The starting design is a nanobody of 114 residues, set against a BLUF domain-containing protein from an unclassified Sphingomonas.

Target sequence: MIRSIFYVSVSTLVLPVEESRVHDIVDWSRRWNADVGVTGALMFTEKHFAQVIEGPLPAIAELMGKIRRDPRHTRIDVILDRSIRHRQFAGWTMAYSGPEDFIEAQLAPLAPDRPAADRAAAAHALIAVMQDLSGLGTV

Starting nanobody: DVQLQESGGGLVQAGGSLRLSCAASGSLSDFANMGWWRQAPGKEREFVARIFESGSTLLADSVKGRFTISIDSAENTLALQMNRLKPEDTAVYYCFARDWYDYWGQGTQVTVSS

The two are predicted to dock like this:
Amino acid sequence: MIRSIFYVSVSTLVLPVEESRVHDIVDWSRRWNADVGVTGALMFTEKHFAQVIEGPLPAIAELMGKIRRDPRHTRIDVILDRSIRHRQFAGWTMAYSGPEDFIEAQLAPLAPDRPAADRAAAAHALIAVMQDLSGLGTV
Amino acid sequence: DVQLQESGGGLVQAGGSLRLSCAASGSLSDFANMGWWRQAPGKEREFVARIFESGSTLLADSVKGRFTISIDSAENTLALQMNRLKPEDTAVYYCFARDWYDYWGQGTQVTVSS
Repeated sequence: MIRSIFYVSVSTLVLPVEESRVHDIVDWSRRWNADVGVTGALMFTEKHFAQVIEGPLPAIAELMGKIRRDPRHTRIDVILDRSIRHRQFAGWTMAYSGPEDFIEAQLAPLAPDRPAADRAAAAHALIAVMQDLSGLGTV
Repeated sequence: DVQLQESGGGLVQAGGSLRLSCAASGSLSDFANMGWWRQAPGKEREFVARIFESGSTLLADSVKGRFTISIDSAENTLALQMNRLKPEDTAVYYCFARDWYDYWGQGTQVTVSS
């Protein structure tokens, strides 16, 4: 009984001016998710966030409430929301902090003006990329 | 498909004021955030000001207390009020808007003479 949610959102942060606020997201998420049994991965650029979270339904529900209220992003769009048998991630981490162009290329198929089936397929593909890049993917 | 057009630039003496406006081809309420950036000759484009959907604002330290960003809903325009202008404020000023994509205006020249 593992709930898995994949969402994208539009960043409201101005980098590099607000770079410390990104560090705050990562630090808090690492601690809180470990405490409540949430695993997954986050990608971000100056423009967008993408995250997969997985864990117990009560923890995921509470975390999604916090995510929806967070002023550091807006236009939150849940692309996948499902129950899974086995975790896809061993912990929670920021999956990638490399070139922004590479990340944006991975996010392009998730744009809200794309067909829903294409966005869902792209979300599944991106989760696999996050597993590879984070080093936390489960076998 | 989205077009942004700046106006209100020009030549002004130090200590003077200018008001820049940015008109959009669509409703400003369609954007997650909007703002102003500037680029002086030989320098990188730098952040000036932004306004969030909530109405809250963020300004660069170099312009705090002198510049004010606002939205005129009736006119569907983004504005930048620039007071106590300095020669260092000389730049091309760009309107910026973001939904999933980023949009930039063509820019308007602001020149502050000493």

Residues are numbered sequentially along each chain, without an antibody numbering scheme. All structures and binding outcomes here come from computation, and none is measured.

The nanobody's CDR3 loop sets Trp100 among the target's Val8, His48, Leu107, Leu110, Ala111 and Pro112, while its Arg98 and Asp102 lie against target Lys47. CDR2 and the framework residues Trp37 and Phe47 meet the target loop around Thr12 and Val14. CDR1 and the binder's Glu53 reach target Arg75. Each variant is built on, and compared with, the best design so far, called the incumbent.

## Asn33 to Gln

With Asn33 swapped to Gln, the predicted strength of binding grows. This CDR1 residue only grazes the target's Ser11 and Thr12, and the longer Gln keeps the amide while also brushing Val14. Meanwhile, binder Arg50 loses a hydrogen bond to the backbone of target Leu13. Extra reach may help, though such light contacts hardly explain the gain. Gln33 is carried forward.

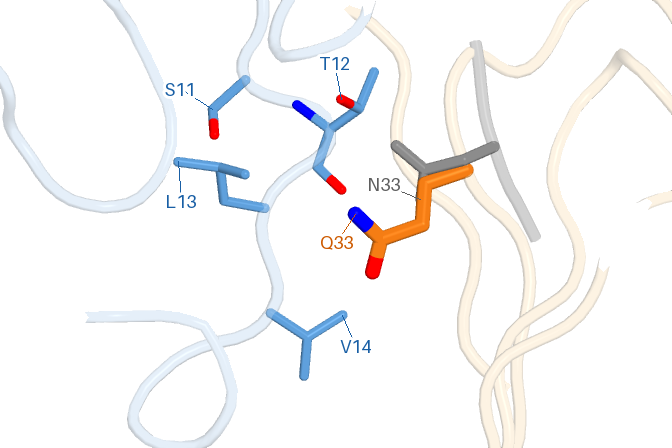
Asn33 to Gln beside target Ser11, Thr12, Leu13 and Val14, with the old side chain in gray, the new one in orange and target residues in blue. Here and below, any dashes link polar atoms that lie close in one sampled model; the description keeps to bonds found in a majority of the models.

## Trp100 to Arg

Changing Trp100 to Arg sharply decreases the binder's predicted affinity. Trp fills a largely nonpolar pocket in the target, and its backbone hydrogen-bonds to His48. The Arg variant cannot be placed reliably, so its contacts are unknown. A flexible, charged side chain is probably a poor substitute in such greasy surroundings. Trp100 stays.

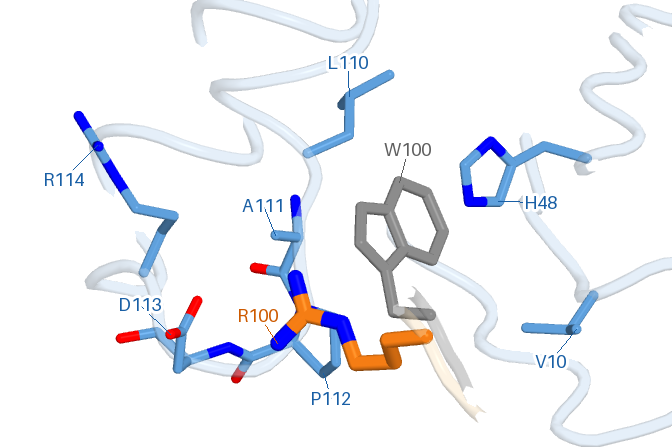
Trp100 to Arg, with the variant laid onto the earlier design's pose, near target His48, Leu110, Ala111 and Pro112.

## Trp100 to Tyr

With Tyr in place of Trp100, the modelled interaction is strongly disfavoured. Tyr keeps the same pocket neighbours and the His48 bond, and even adds a hydrogen bond to the backbone of target Leu107. The contacts alone do not account for the loss, but the smaller ring may fill the pocket less completely. The incumbent stands.

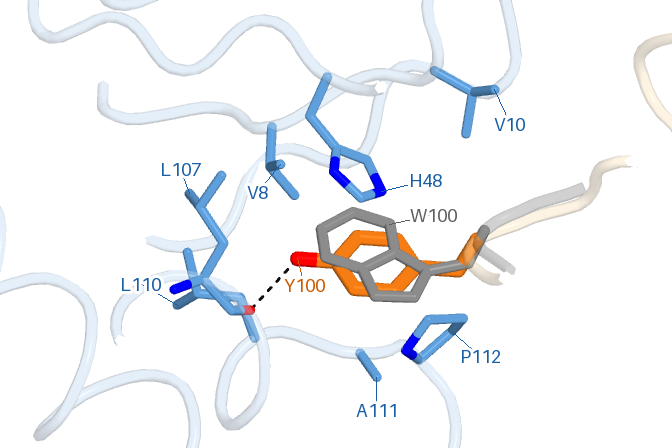
Trp100 to Tyr among target Val8, His48, Leu107, Leu110, Ala111 and Pro112.

## Phe31 to Met

Phe31 to Met is expected to leave binding much as it is. Both side chains at this CDR1 position only skim the target's Arg75, so the aromatic ring seems to add little. Binder Glu53 picks up a hydrogen bond to target Thr74, with no evident payoff. Phe31 remains.

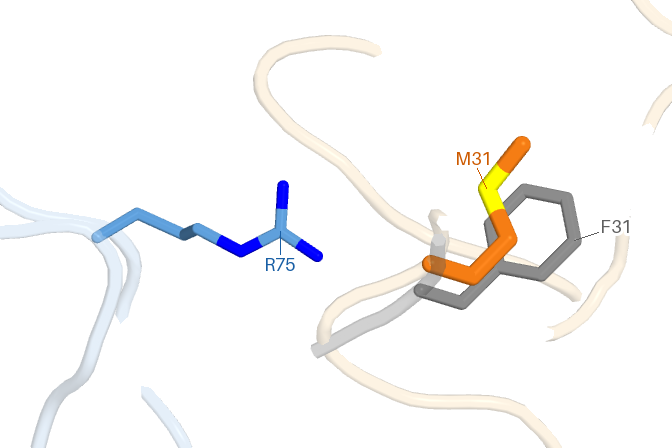
Phe31 to Met next to target Arg75.

## Tyr101 to Leu

As for Tyr101 to Leu, the binder ends up with weaker predicted binding. In CDR3, Tyr101 hydrogen-bonds to the target's Asp113, whereas Leu has no polar group to offer and finds no lasting contact. Tyr's reach and hydroxyl probably both suit this acidic neighbour. The swap is dropped.

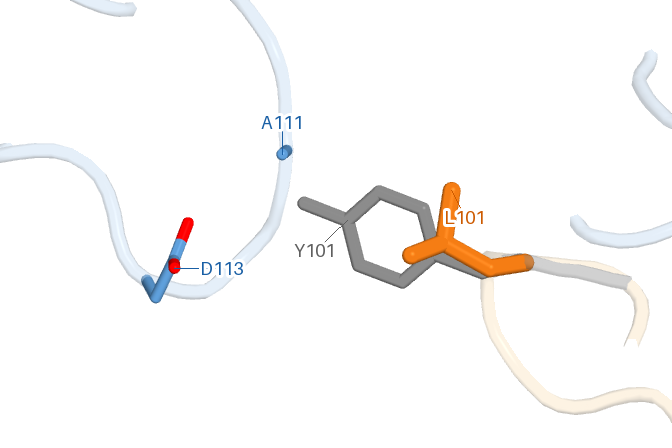
Tyr101 to Leu near target Ala111 and Asp113.

## Phe31 to Gln

For the Phe31 to Gln variant, the computed strength of binding holds about steady. Gln engages the target more than Phe does, hydrogen-bonding to Thr74 and to the backbone of Arg75. Binder Asp99 also gains a salt bridge to Arg75, and Gln33 settles against target Thr12.

However, the binder's Asp30 and Glu53 lose their bonds to Arg75, and Tyr101 lets go of target Asp113. Gains and losses appear to cancel, and the incumbent keeps Phe31.

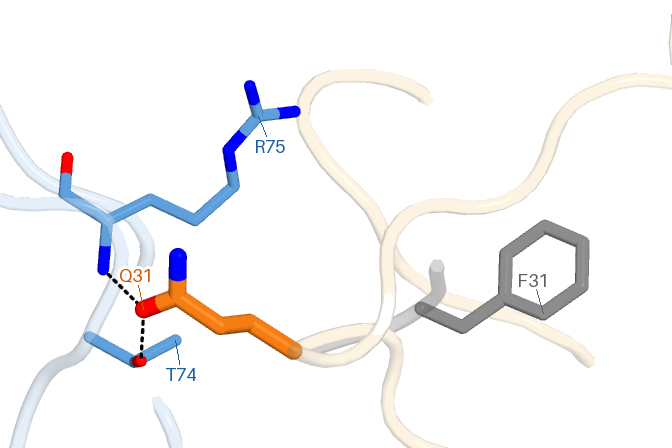
Phe31 to Gln beside target Thr74 and Arg75, with the old binder laid onto the new pose.

## Asp102 to Ile

Replacing Asp102 with Ile greatly lowers the predicted affinity. In the incumbent, this CDR3 residue forms a salt bridge with the target's Lys47. Ile still rests against the lysine but cannot answer its charge, which is the likely cost. Binder Arg98 also shifts its hydrogen bond from the backbone of target Glu46 to that of Lys47, and a new salt bridge from binder Asp99 to target Arg75 does not rescue the variant. Asp102 is retained.

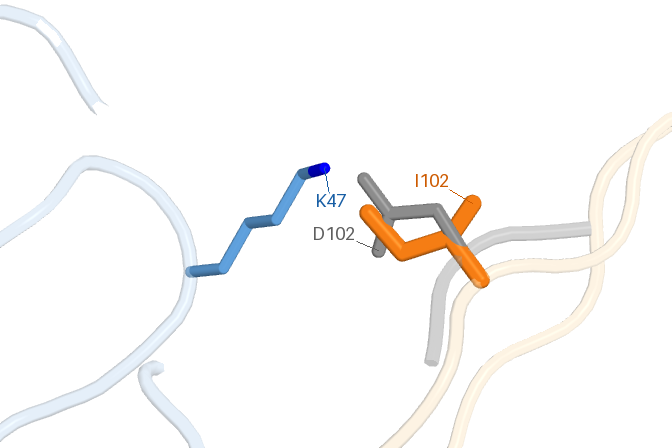
Asp102 to Ile against target Lys47.

## Glu53 to Asp

Under the Glu53 to Asp swap, the modelled interaction is essentially unaffected. The shorter acid gives up this CDR2 position's salt bridge to target Arg75, while binder Arg50 regains its bond to the backbone of target Leu13. Either that compensates, or the salt bridge is worth little, as is common for charge pairs exposed to water. The incumbent is unchanged.

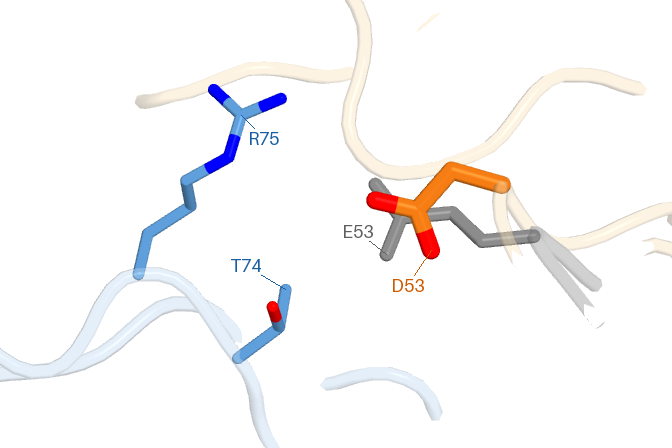
Glu53 to Asp near target Thr74 and Arg75.

## Leu58 to Tyr

Leu58 to Tyr is expected to make little difference to binding. Leu, in CDR2, lightly touches the target's Val17 and Glu18, and the larger Tyr makes no consistent contact. Hydrogen bonds from binder Arg98 to target Glu46 and from binder Tyr101 to target Asp113 also disappear, a warning against reading too much into any single modelled bond. Leu58 stays.

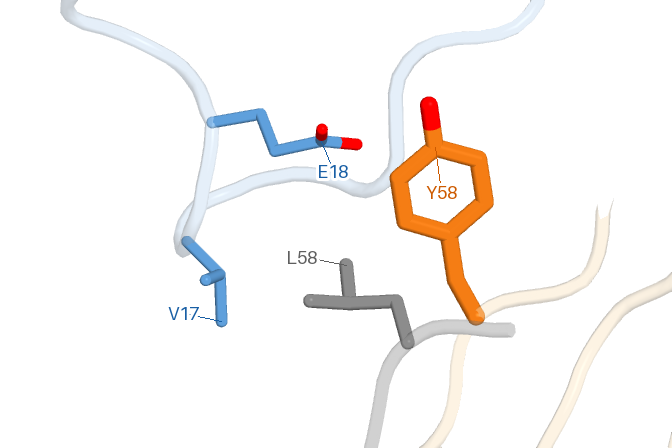
Leu58 to Tyr near target Val17 and Glu18.

## Arg50 to Lys and Arg98 to His

With Arg50 changed to Lys and Arg98 to His, the binder ends up binding far worse in the prediction. In CDR2, Lys50 reproduces what Arg does on the target: a hydrogen bond to the Thr12 backbone, contact with Val14 and a salt bridge to Glu18. In CDR3, His98 still lies against target Val10 and Lys47, but bonds to the backbone of Lys47 instead of Glu46.

The shorter, mostly neutral His is the more visible change, yet the blame cannot be divided between swaps made together. Neither is kept.

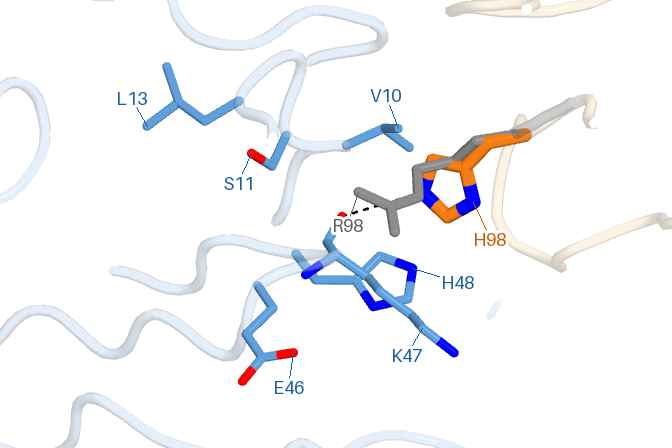
Arg98 to His near target Val10, Glu46, Lys47 and His48.

## Phe52 to Asp

For the Phe52 to Asp variant, the predicted strength of binding grows substantially. Old and new side chains at this CDR2 position both make only glancing contact with target Thr12, so direct contacts do not explain it. Nearby, binder Ala32 comes to rest on target Val10, and Glu53 leans on and hydrogen-bonds to target Thr74. Removing a bulky ring may let the loops sit closer. This variant becomes the incumbent.

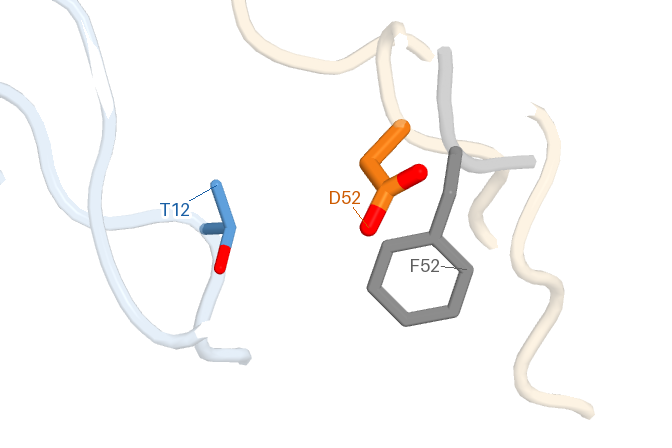
Phe52 to Asp beside target Thr12.

## Ser29 to Leu and Asp99 to Ser

Together, Ser29 to Leu and Asp99 to Ser do not appreciably alter the computed affinity. In CDR1, position 29 trades a backbone hydrogen bond to target Arg75 for a faint touch. In CDR3, position 99 just brushes target Val10, whether it is Asp or Ser. Both look peripheral, although opposing effects could be hidden in the pair. The incumbent stands.

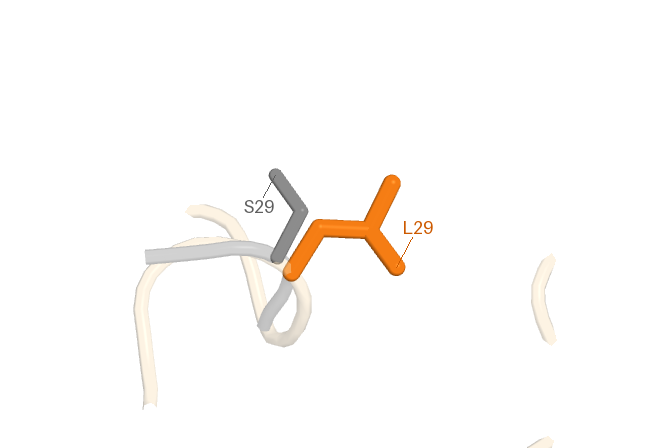
Ser29 to Leu, with no target residue close enough to be drawn.

## Glu53 to Tyr and Ser54 to Thr

With Glu53 swapped to Tyr and Ser54 to Thr, the modelled interaction is favoured. Tyr53 abandons Glu's bonds to the target's Thr74 and Arg75. Instead it nestles against Thr12, Pro71 and Thr74, and hydrogen-bonds to the backbone of His73. Thr54 just reaches target Pro71, where Ser had no regular contact, and binder Gln33 gains a bond to the backbone of target Leu13.

An aromatic ring plausibly suits this proline and threonine surface, but the credit belongs to the pair. Both swaps are carried forward.

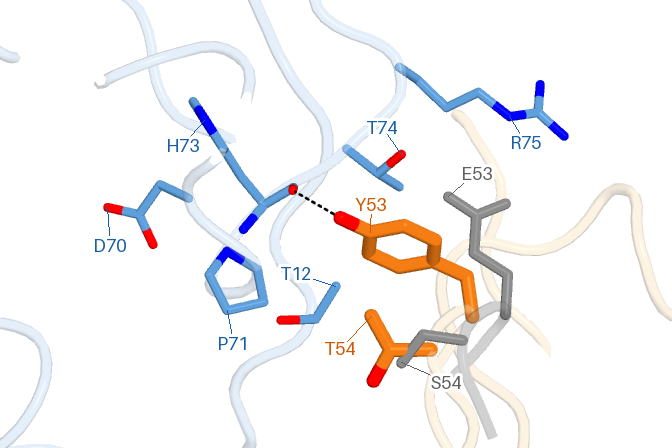
Glu53 to Tyr and Ser54 to Thr near target Thr12, Pro71, His73, Thr74 and Arg75.

## Arg98 to Glu

Arg98 to Glu is expected to weaken binding. Arg stretches along the target's Val10 and Lys47 to bond with the backbone of Glu46. Glu makes no stable contact, despite the positive lysine nearby. Binder Gln33 also loses its bonds to the backbone of target Ser11 and Leu13, and Trp37 leaves target Val14. The site seems to reward a long hydrogen-bond donor over a simple charge match to Lys47. Arg98 remains.

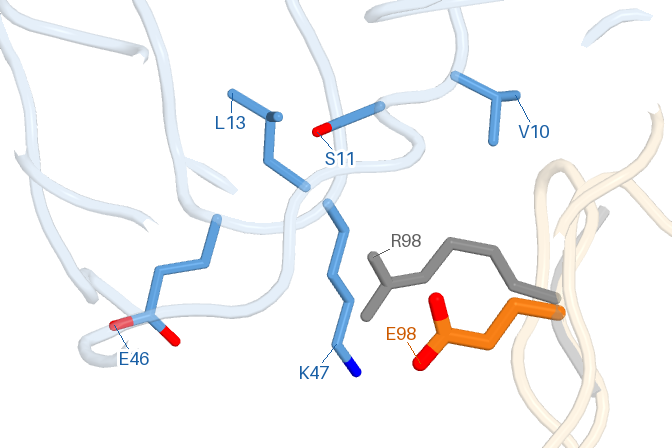
Arg98 to Glu near target Val10, Glu46 and Lys47.

## Trp100 to Val

As for Trp100 to Val, predicted binding ends up much worse. Of the target pocket that Trp occupies, Val reaches only Pro112, and the backbone bond to His48 is gone. Being nonpolar is apparently not enough when the side chain is this short. The swap is discarded.

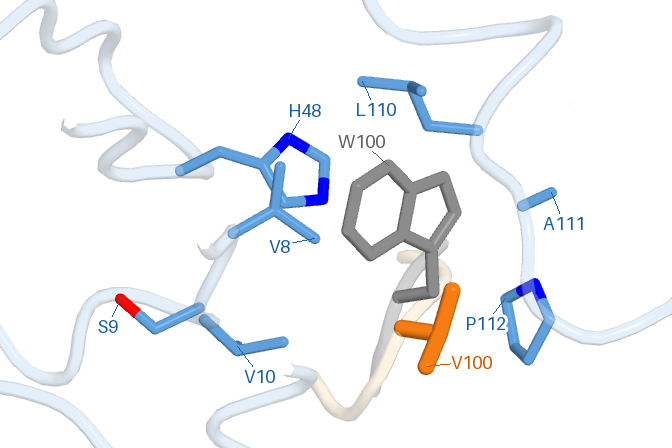
Trp100 to Val near target Val8, His48, Leu110, Ala111 and Pro112.

## Trp100 to Ile

For the Trp100 to Ile variant, the computed strength of binding shrinks drastically. Like Val, Ile touches only target Pro112 and loses the His48 bond. Binder Asp99 forms a salt bridge with target Arg75, which does not make up for the vacated pocket. Taken with Arg, Tyr and Val, this suggests a need for Trp's broad, flat ring system. The incumbent holds.

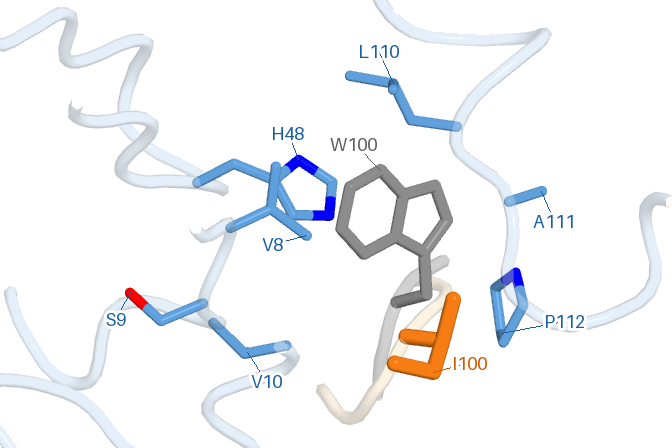
Trp100 to Ile near target Val8, His48, Leu110, Ala111 and Pro112.

## Gln33 to Asn and Tyr53 to Glu

Returning Gln33 to Asn and Tyr53 to Glu decreases the predicted affinity. Asn keeps the bond to the backbone of target Ser11 but misses Leu13. Glu recovers its bonds to target Thr74 and Arg75 while giving up Thr12, Pro71 and His73, and binder Asp52 slips off Thr12.

Thr54 is still present, so it cannot sustain the incumbent's advantage alone, though the two reversions are not separated. Gln33 and Tyr53 stay.

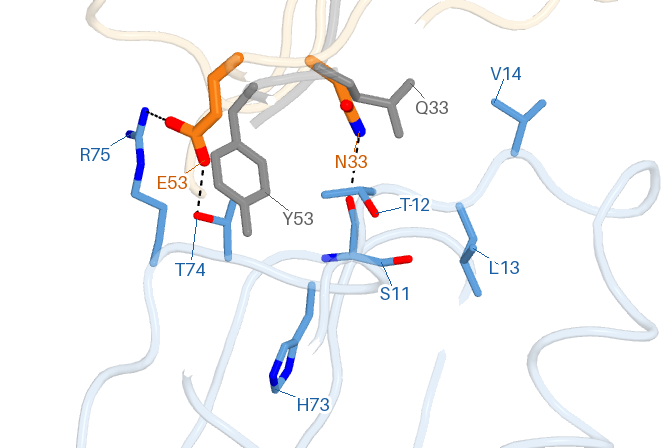
Tyr53 to Glu and Gln33 to Asn near target Ser11, Thr12, Leu13, His73, Thr74 and Arg75.

## Asp30 to Ile and Asp102 to Tyr

Under the combination of Asp30 to Ile and Asp102 to Tyr, the modelled interaction is heavily disfavoured. Ile30, in CDR1, keeps the backbone hydrogen bond to target Arg75, and Tyr102 still lies against target Lys47, but each removes an acid beside a basic residue. The binder's Gln33, Trp37 and Asp52 also lose their respective contacts with target Leu13, Val14 and Thr12.

The result echoes Asp102 to Ile, although position 30 may share the responsibility. Neither swap is adopted.

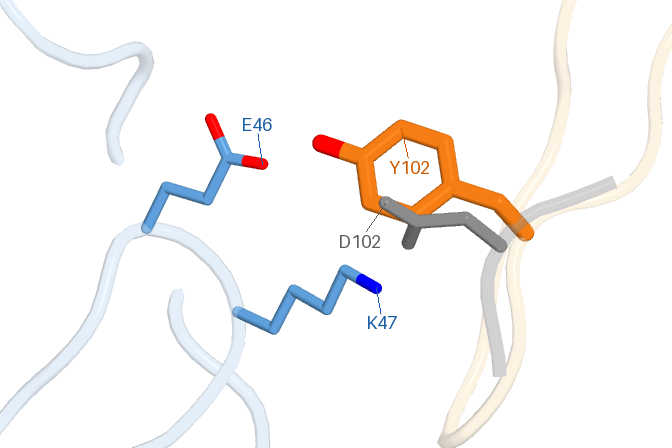
Asp102 to Tyr near target Glu46 and Lys47.

## The resulting design

The best design overall carries Asn33 to Gln, Phe52 to Asp, Glu53 to Tyr and Ser54 to Thr. It is predicted to bind far better than the start, and its interface is modelled with confidence.

Final nanobody: DVQLQESGGGLVQAGGSLRLSCAASGSLSDFAQMGWWRQAPGKEREFVARIDYTGSTLLADSVKGRFTISIDSAENTLALQMNRLKPEDTAVYYCFARDWYDYWGQGTQVTVSS

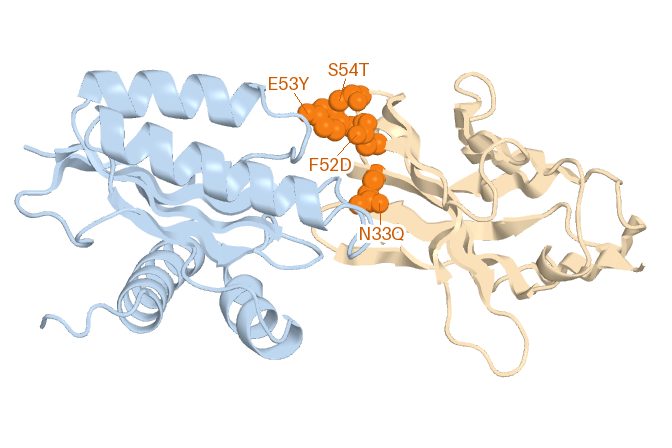
The whole final complex, with the target in pale blue, the binder in pale orange and side chains that differ from the start as orange spheres.

## What this target wants

The predictions favour keeping the binder's CDR3 contacts. Position 100 wants Trp, filling the target pocket between Val8, His48 and the stretch from Leu107 to Pro112. Around it, they favour a long hydrogen-bond donor at 98 (Arg, reaching the target's Glu46 backbone), Tyr at 101 facing target Asp113, and an acid at 102 beside target Lys47.

The predicted gains lie in CDR1 and CDR2: Gln at 33 along the target's Ser11 to Leu13 backbone, a small Asp instead of Phe at 52, and Tyr53 with Thr54 near target Pro71. Binder Arg50, Trp37 and Phe47 cover target Val14, though none is varied alone. Positions 31 and 58 tolerate the swaps tried, as do 29 and 99 together.

The predictions argue against smaller or charged residues at 100, an acid at 98, Leu at 101 and uncharged bulk at 102. They also give little reason to chase salt bridges to target Arg75, which come and go without tracking the outcome.